Researcher: The binder covers a mostly helical surface of a helix-turn-helix family protein from Streptococcus, where charged and polar side chains mingle with a few hydrophobic ones.

The target is MDEKKRMQIIAENITHFRKQRGITQKELAKEVGITASTMTDYMKLRSAPSFGVIQKLADYFGVKKSDIDTTFKEESINSLSDAPDLLTQQITNTARKLSPENKKIVLRTSEDLLKEQKNEEETKKKRR

The starting nanobody is QVQLQESGGGLVQAGGSLRLSCAASERTFRLRPMGWFRQAPGREREFLAQIMQVTRGAYYAESVKDRTTISRDNAKNTVYLEMNNLNADDTGIYFCAASEDIDPDERSGFQYWGQGTQVTVSS

Computed backbone of the complex, before any changes:
Amino acid sequence: MDEKKRMQIIAENITHFRKQRGITQKELAKEVGITASTMTDYMKLRSAPSFGVIQKLADYFGVKKSDIDTTFKEESINSLSDAPDLLTQQITNTARKLSPENKKIVLRTSEDLLKEQKNEEETKKKRR
Amino acid sequence: QVQLQESGGGLVQAGGSLRLSCAASERTFRLRPMGWFRQAPGREREFLAQIMQVTRGAYYAESVKDRTTISRDNAKNTVYLEMNNLNADDTGIYFCAASEDIDPDERSGFQYWGQGTQVTVSS
């Protein structure tokens, strides 16, 4: 999903919940602590709300963050990524972009951390 | 160039239902929220419903929400309006519209309009 389409989904969902509540964009902006200008940027697809603003919107509307930013739903539990948690996935994706030299550093650091951790608990961490 | 074409109007009996279609050019349909309006003789154009492009979230005017459904078929570039339990006050010209804004104002936020299709409700 490209970033522009994600921004459009978010803007459409914010508008949907706002209209169901019967409030203006200005009133909503005040409730979640952003400027009217920032709300306009979201509606014009010039920027996406931060995770903090999405959380405030979800709290205000009484919905989940995934009801506003549906990428949370598409990255969730019914995919083959069930086995790896989200943080492990992020580490893997970042490591792919590293130079061979930096990959060696990450590997050695990970091995050192695993050794330290094995003295306490081990089985859950094999899900790498 | 933006082109919208309504169809499905005509004579309907009171208590009956209508289903209108709006065919849109691919460029118009793909980028925009779409809506339906109507205009009775001697009255101002009235917002009925709108539907979002990606999420397909629908919003309805309070006066018609309990008997009206808007839907869209993105593969056919078509938006539909269904309305049940028609009465004489539903007589008028029905317009399809599109907006460049995600969150258009109901009165002035739609820039692209079809020619309209006449719906007449007989008693």
């Amino acid at each position: 999903m490209d970033e522009k389409k994600r921004m459009q989904i978010i803007a459409e969902n914010i508008t949907h919940f706002r209209k169901q509540r019967g409030i203006t964009q200005k009133e909503l902006a005040k409730e979640v602590g952003i400027t009217a200008s920032t709300m306009t940027d979201y509606m014009k697809l010039r920027s996406a709300p931060s995770f903090g603003v999405i959380q405030k919107l979800a709290d205000y509307f009484g919905v989940k963050k995934s009801d506003i930013d549906t990428t949370f739903k598409e990255e969730s539990i019914n995919s083959l990524s069930d086995a790896p948690d989200l943080l492990t996935q992020q580490i893997t994706n970042t490591a792919r972009k590293l130079s061979p030299e930096n990959k060696k550093i990450v590997l050695r650091t990970s091995e050192d951390l695993l050794k330290e951790q094995k003295n306490e608990e081990e089985t859950k961490k094999k899900r790498r | 160039q933006v082109q919208l074409q309504e169809s499905g109007g005509g004579l309907v009996q009171a208590g009956g239902s209508l289903r209108l279609s709006c065919a849109a050019s691919e460029r118009t349909f793909r980028l925009r929220p779409m809506g339906w309006f109507r205009q009775a003789p001697g009255r101002e154009r009235e917002f009925l419903a709108q539907i979002m492009q990606v999420t397909r979230g629908a919003y309805y005017a309070e006066s018609v929400k309990d008997r009206t459904t808007i839907s869209r078929d993105n593969a056919k570039n078509t938006v539909y309006l269904e309305m049940n339990n028609l009465n004489a006050d539903d007589t008028g010209i029905y317009f399809c519209a599109a907006s460049e804004d995600i969150d258009p104002d109901e009165r002035s936020g739609f820039q692209y309009w079809g020619q309209g299709t006449q719906v007449t409700v007989s008693s």

Numbering is sequential along each chain, not by an antibody scheme. How does the nanobody sit?

Modeller: All structures and outcomes here are computed predictions, not measurements. Binder CDR2 gathers around target E12, while CDR3 packs against the same helix and forms salt bridges with target R18 and K44.

Researcher: How does a candidate with T55R and R56S in CDR2 fare?

Modeller: It ranks lower than the start. Binder T55 packs on target I9 and hydrogen-bonds to E12 through both side chain and backbone. Arginine keeps the backbone bond but turns to target N13 and H16, while serine at 56 gives up a faint contact with E12. Either change could be responsible, and neither is kept.

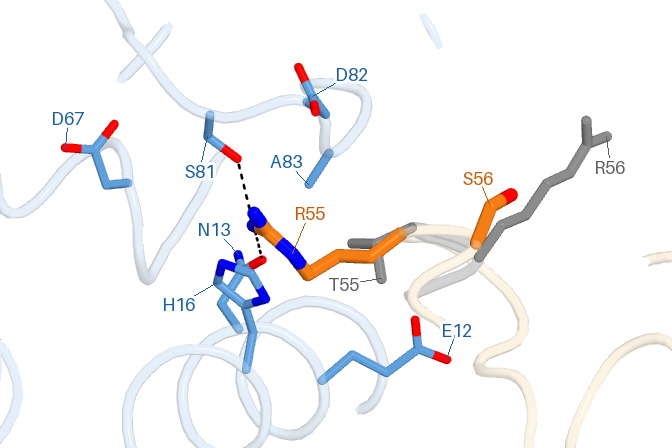
T55R and R56S near target E12, N13 and H16, with old side chains gray, new ones orange and target residues blue. Throughout, dashed lines are the polar contacts of just the one model drawn; only those that persist from model to model count as bonds in the text.

Researcher: What about D103E in CDR3?

Modeller: The calculation strongly disfavors it. Binder D103 packs on target T15, forms a salt bridge with R18 and hydrogen-bonds to Q25. Glutamate yields no reliable pose to compare. Since the charge is unchanged, the extra length may be the problem.

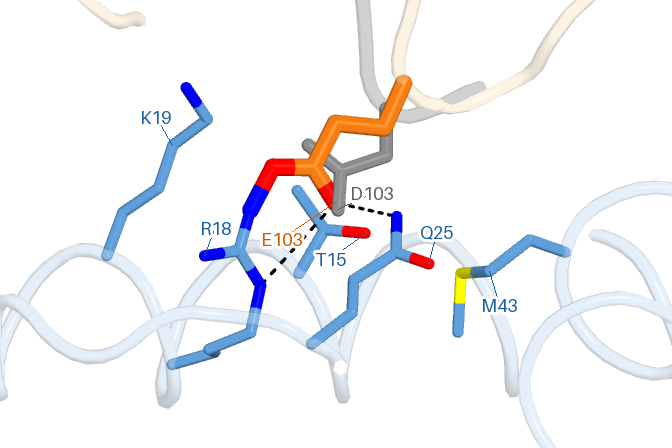
D103E with target T15, R18, K19, Q25 and M43.

Researcher: And T55P with D101T?

Modeller: That ranks about level, so the start stays. Proline loses the contacts of binder T55, and threonine at 101 trades the salt bridge with target K44 for packing on M43 and K44. New hydrogen bonds, from binder R30 to target Q8 and binder R56 to target N13, may compensate.

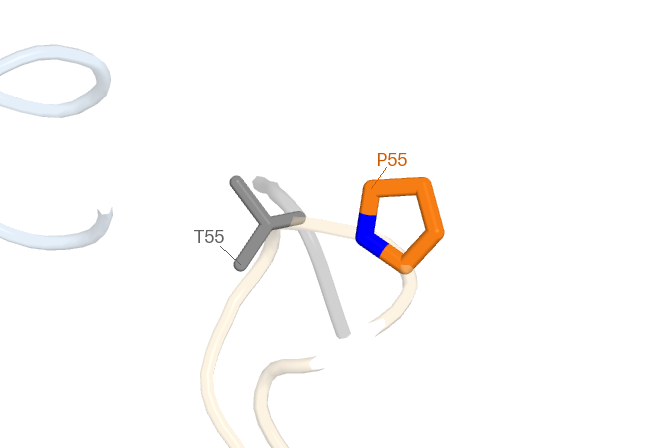
T55P, with no target residue near enough to be drawn.

Researcher: What do L31T in CDR1 and I102T in CDR3 do?

Modeller: They leave the ranking essentially unchanged and are not kept. Binder position 31 loses a marginal contact with target Q8. At 102, threonine still packs on target A11 and E12, but leaves Q8 for M43, hydrogen-bonding to its backbone. The added bonds bring no evident net gain.

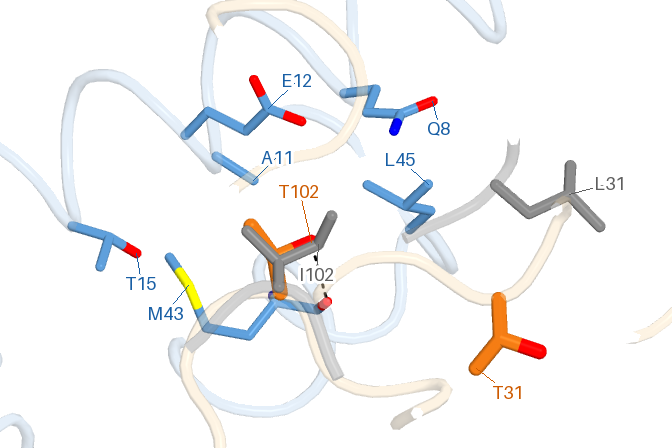
I102T and L31T with target Q8, A11, E12 and M43.

Researcher: How about Q53I alone?

Modeller: It underperforms the start in silico. The backbone bond from binder position 53 to target E12 survives, but isoleucine has no amide to hydrogen-bond with target Q8. That loss plausibly outweighs a new bond between the binder P104 backbone and target K19.

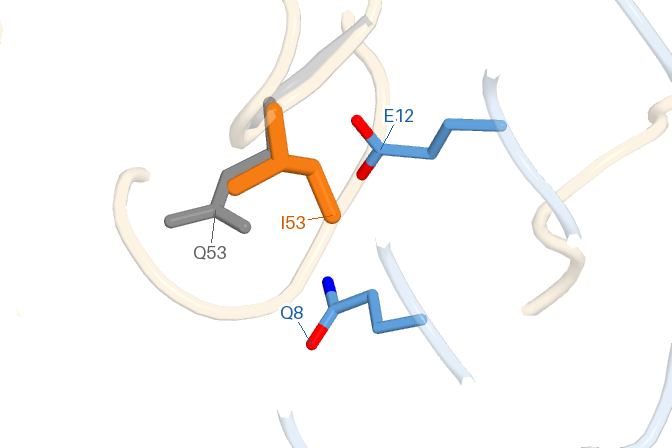
Q53I beside target Q8 and E12.

Researcher: Suppose G57Y comes with I102V.

Modeller: This candidate ranks higher and becomes the best design so far. Binder G57 has no lasting contact, whereas tyrosine packs on target H16. The pose shifts, and the smaller valine leaves target Q8, keeps A11 and E12, and adds M43 and L45, including a backbone-to-backbone bond with M43. Binder D103 also engages target Q25 more fully. Ring packing and a closer hydrophobic fit may both help, but their shares cannot be separated.

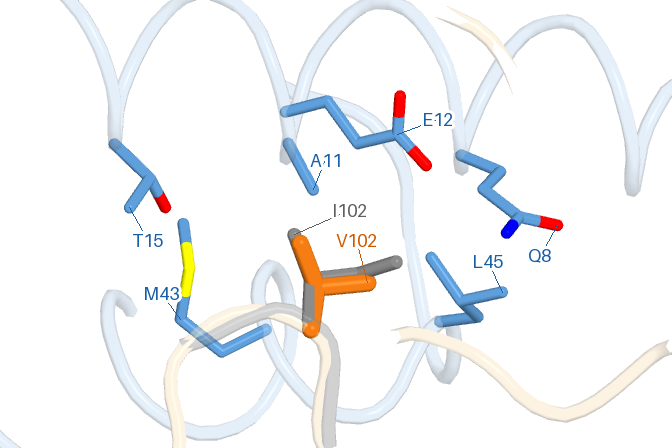
I102V among target Q8, A11, E12, M43 and L45.

Researcher: On that design, what does V54L do?

Modeller: It is computed to be favorable and is carried forward. Leucine keeps valine's packing on target Q8 and I9 and the backbone bond to E12, though it no longer packs on E12. Elsewhere, binder R56 and framework R72 reach target Q89, and framework Y80 packs on target L86. The longer hydrophobic side chain may seat the nanobody so that it covers this second patch.

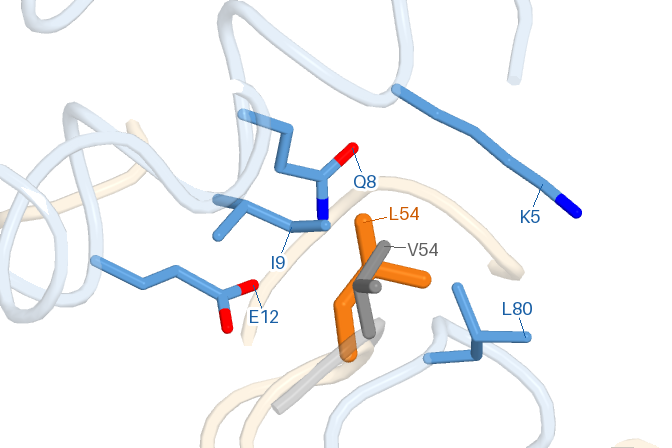
V54L with target K5, Q8, I9 and E12.

Researcher: What happens with R32K and Q53V?

Modeller: They rank below the best design so far. Lysine loses binder R32's light contacts with target Q8 and L45, and valine, like isoleucine earlier, cannot hydrogen-bond to Q8. The pose shifts, shedding contacts with target Q89, N93 and R96. This fits a role for glutamine at 53, though R32K may contribute.

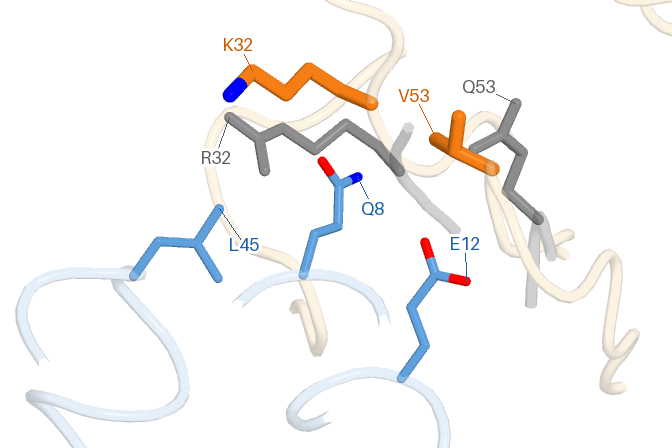
Q53V and R32K near target Q8, E12 and L45.

Researcher: And L31D with Y57P?

Modeller: The pair is computed to be highly unfavorable. Binder L31 now has a backbone bond to target Q8, which aspartate exchanges for a salt bridge with target K4. Proline still packs on target H16, but it lacks tyrosine's broad ring and constrains the backbone. That may matter, although the contacts alone do not explain so large a drop.

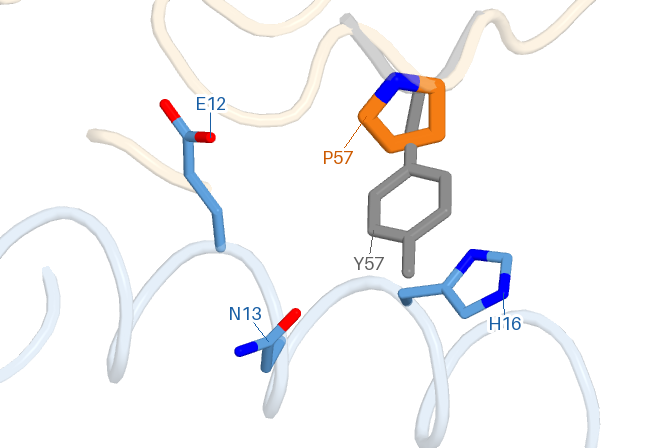
Y57P near target E12, N13 and H16.

Researcher: How do T55N and E106W compare?

Modeller: They rank far lower than the best design so far. Asparagine stays hydrogen-bonded to target E12 and adds a bond to N13, while neither residue at binder 106 holds a lasting contact here. Binder Y60 and D101 lose packing on target R96 and K44, respectively. The cause is unclear, but extra hydrogen bonds do not guarantee a better prediction.

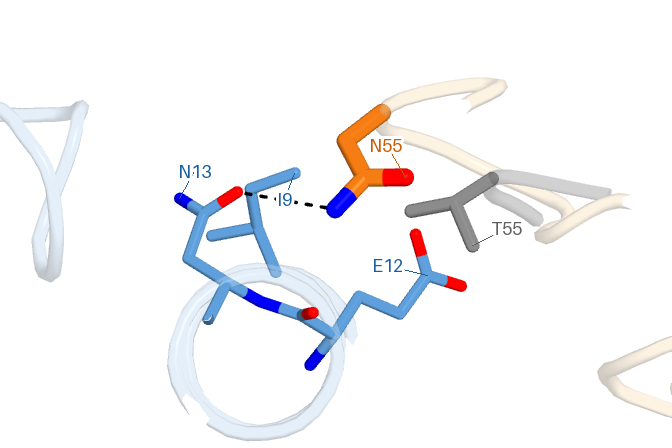
T55N with target I9, E12 and N13.

Researcher: What about M52K and R56I in CDR2?

Modeller: The calculation disfavors them. Binder M52 packs on target E12 and T15, whereas lysine keeps only E12 and forms no salt bridge despite the opposite charge. Isoleucine at 56 retains target P84 and Q89 but loses A83. Thinner packing might contribute, though neither change is isolated.

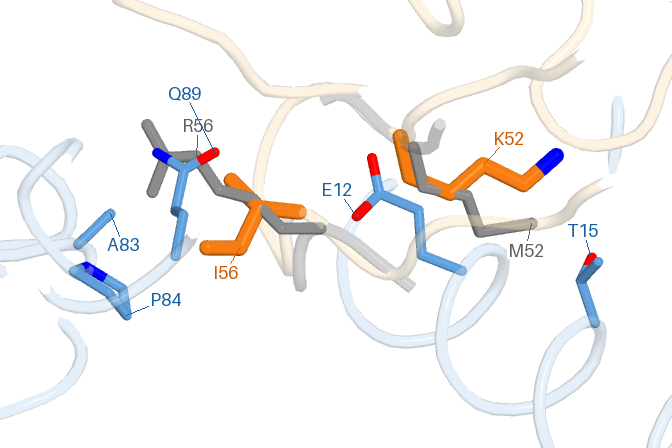
R56I and M52K with target E12, T15, A83, P84 and Q89.

Researcher: And L31M together with I51P?

Modeller: That candidate underperforms in silico. Binder position 31 loses its backbone bond to target Q8 and only grazes it, and proline gives up binder I51's slight contact with target Q89. Binder R56, Y59 and Y60 each lose a contact too, so proline may be disturbing the base of CDR2.

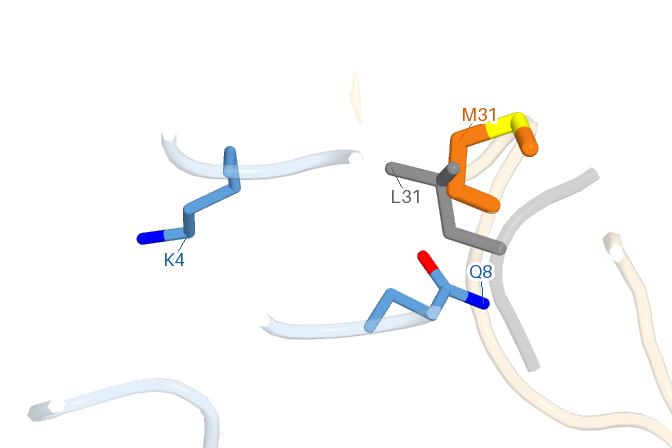
L31M beside target K4 and Q8.

Researcher: What comes of R30P with D103N?

Modeller: The calculation is largely indifferent, and neither is kept. Binder position 30 has no stable contact either way. Asparagine at 103 loses the salt bridge with target R18 and the bonds to T15 and Q25, but still packs on T15 and bonds to K19. Binder Y57 also gains a bond to target N13. Set beside D103E, this suggests that length matters more than charge at 103.

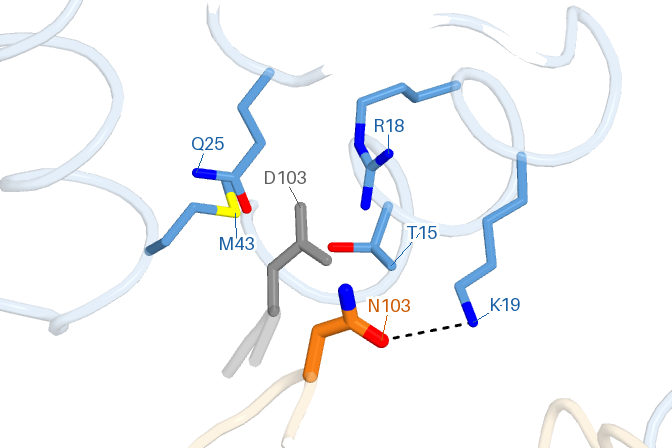
D103N with target T15, R18, K19, Q25 and M43.

Researcher: How does M52A do with D101E?

Modeller: The pair outperforms the best design so far in silico and takes its place. Alanine still packs on target E12 but releases T15, which binder Y59 takes up, perhaps using the freed room. Glutamate keeps aspartate's packing and salt bridge with target K44, possibly at a more comfortable reach. Neither can be credited alone, and the gain comes despite lost packing on target Q89 and R96 and a lost bond to H16.

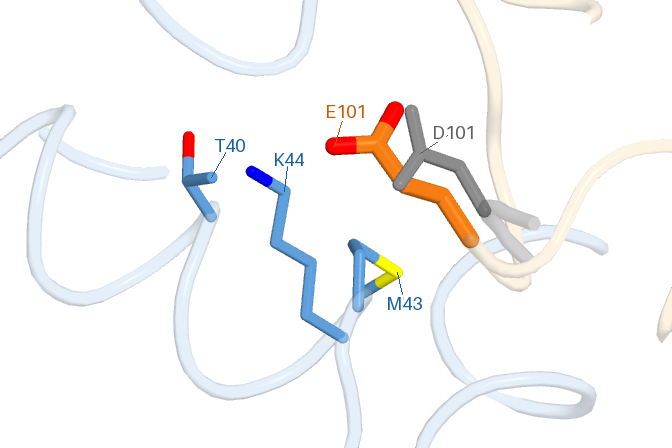
D101E near target T40, M43 and K44.

Researcher: And R56N with E106S?

Modeller: They rank much lower and are dropped. Binder R56 only brushes target E12 and A83, and asparagine holds neither. Binder E106 forms a salt bridge with target K19 in this design, which serine cannot supply. That loss is a plausible cause, but R56N may share the cost.

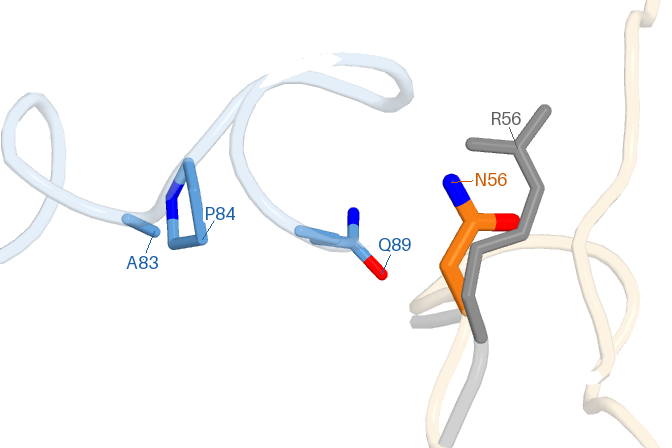
R56N near target A83, P84 and Q89.

Researcher: Which design is best overall?

Modeller: The one carrying M52A, V54L, G57Y, D101E and I102V. It ranks far above the start, with a confidently predicted interface.

Its sequence is QVQLQESGGGLVQAGGSLRLSCAASERTFRLRPMGWFRQAPGREREFLAQIAQLTRYAYYAESVKDRTTISRDNAKNTVYLEMNNLNADDTGIYFCAASEEVDPDERSGFQYWGQGTQVTVSS

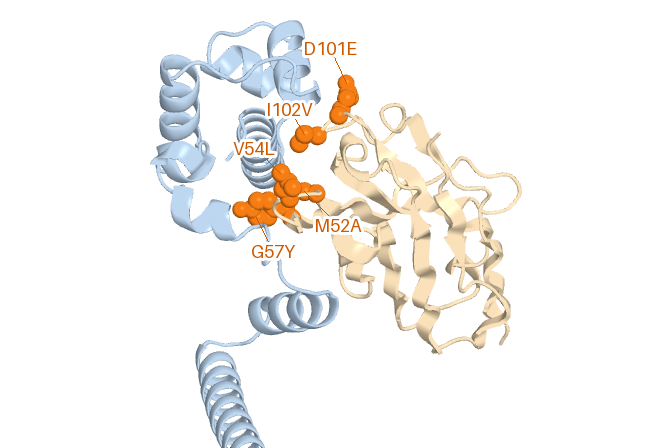
The final complex, with the target pale blue, the binder pale orange and the side chains that differ from the start as orange spheres.

Researcher: What does this target want from a binder?

Modeller: The predictions favor a CDR2 that holds target E12 through the backbone of binder positions 53 to 55. Glutamine at 53, bonding to target Q8, and leucine at 54, packing on target K5, Q8 and I9, have the most direct support. Paired changes suggest a small residue at binder 52 and an aromatic at 57 against target H16, with binder Y59 covering target T15, H16 and K19.

In CDR3, they favor a compact hydrophobic residue at 102 among target A11, M43 and L45, and a short aspartate at 103 facing target R18 and Q25, with asparagine apparently tolerated. Glutamates at binder 101 and 106 meet target K44 and K19, and the framework adds contacts with target L86 and Q89.

They argue against lengthening binder 103 or putting a branched hydrophobic residue at 53. Less certainly, since these changes come only in pairs, they discourage proline at 51 or 57, lysine at 52, and replacing binder R56 or E106.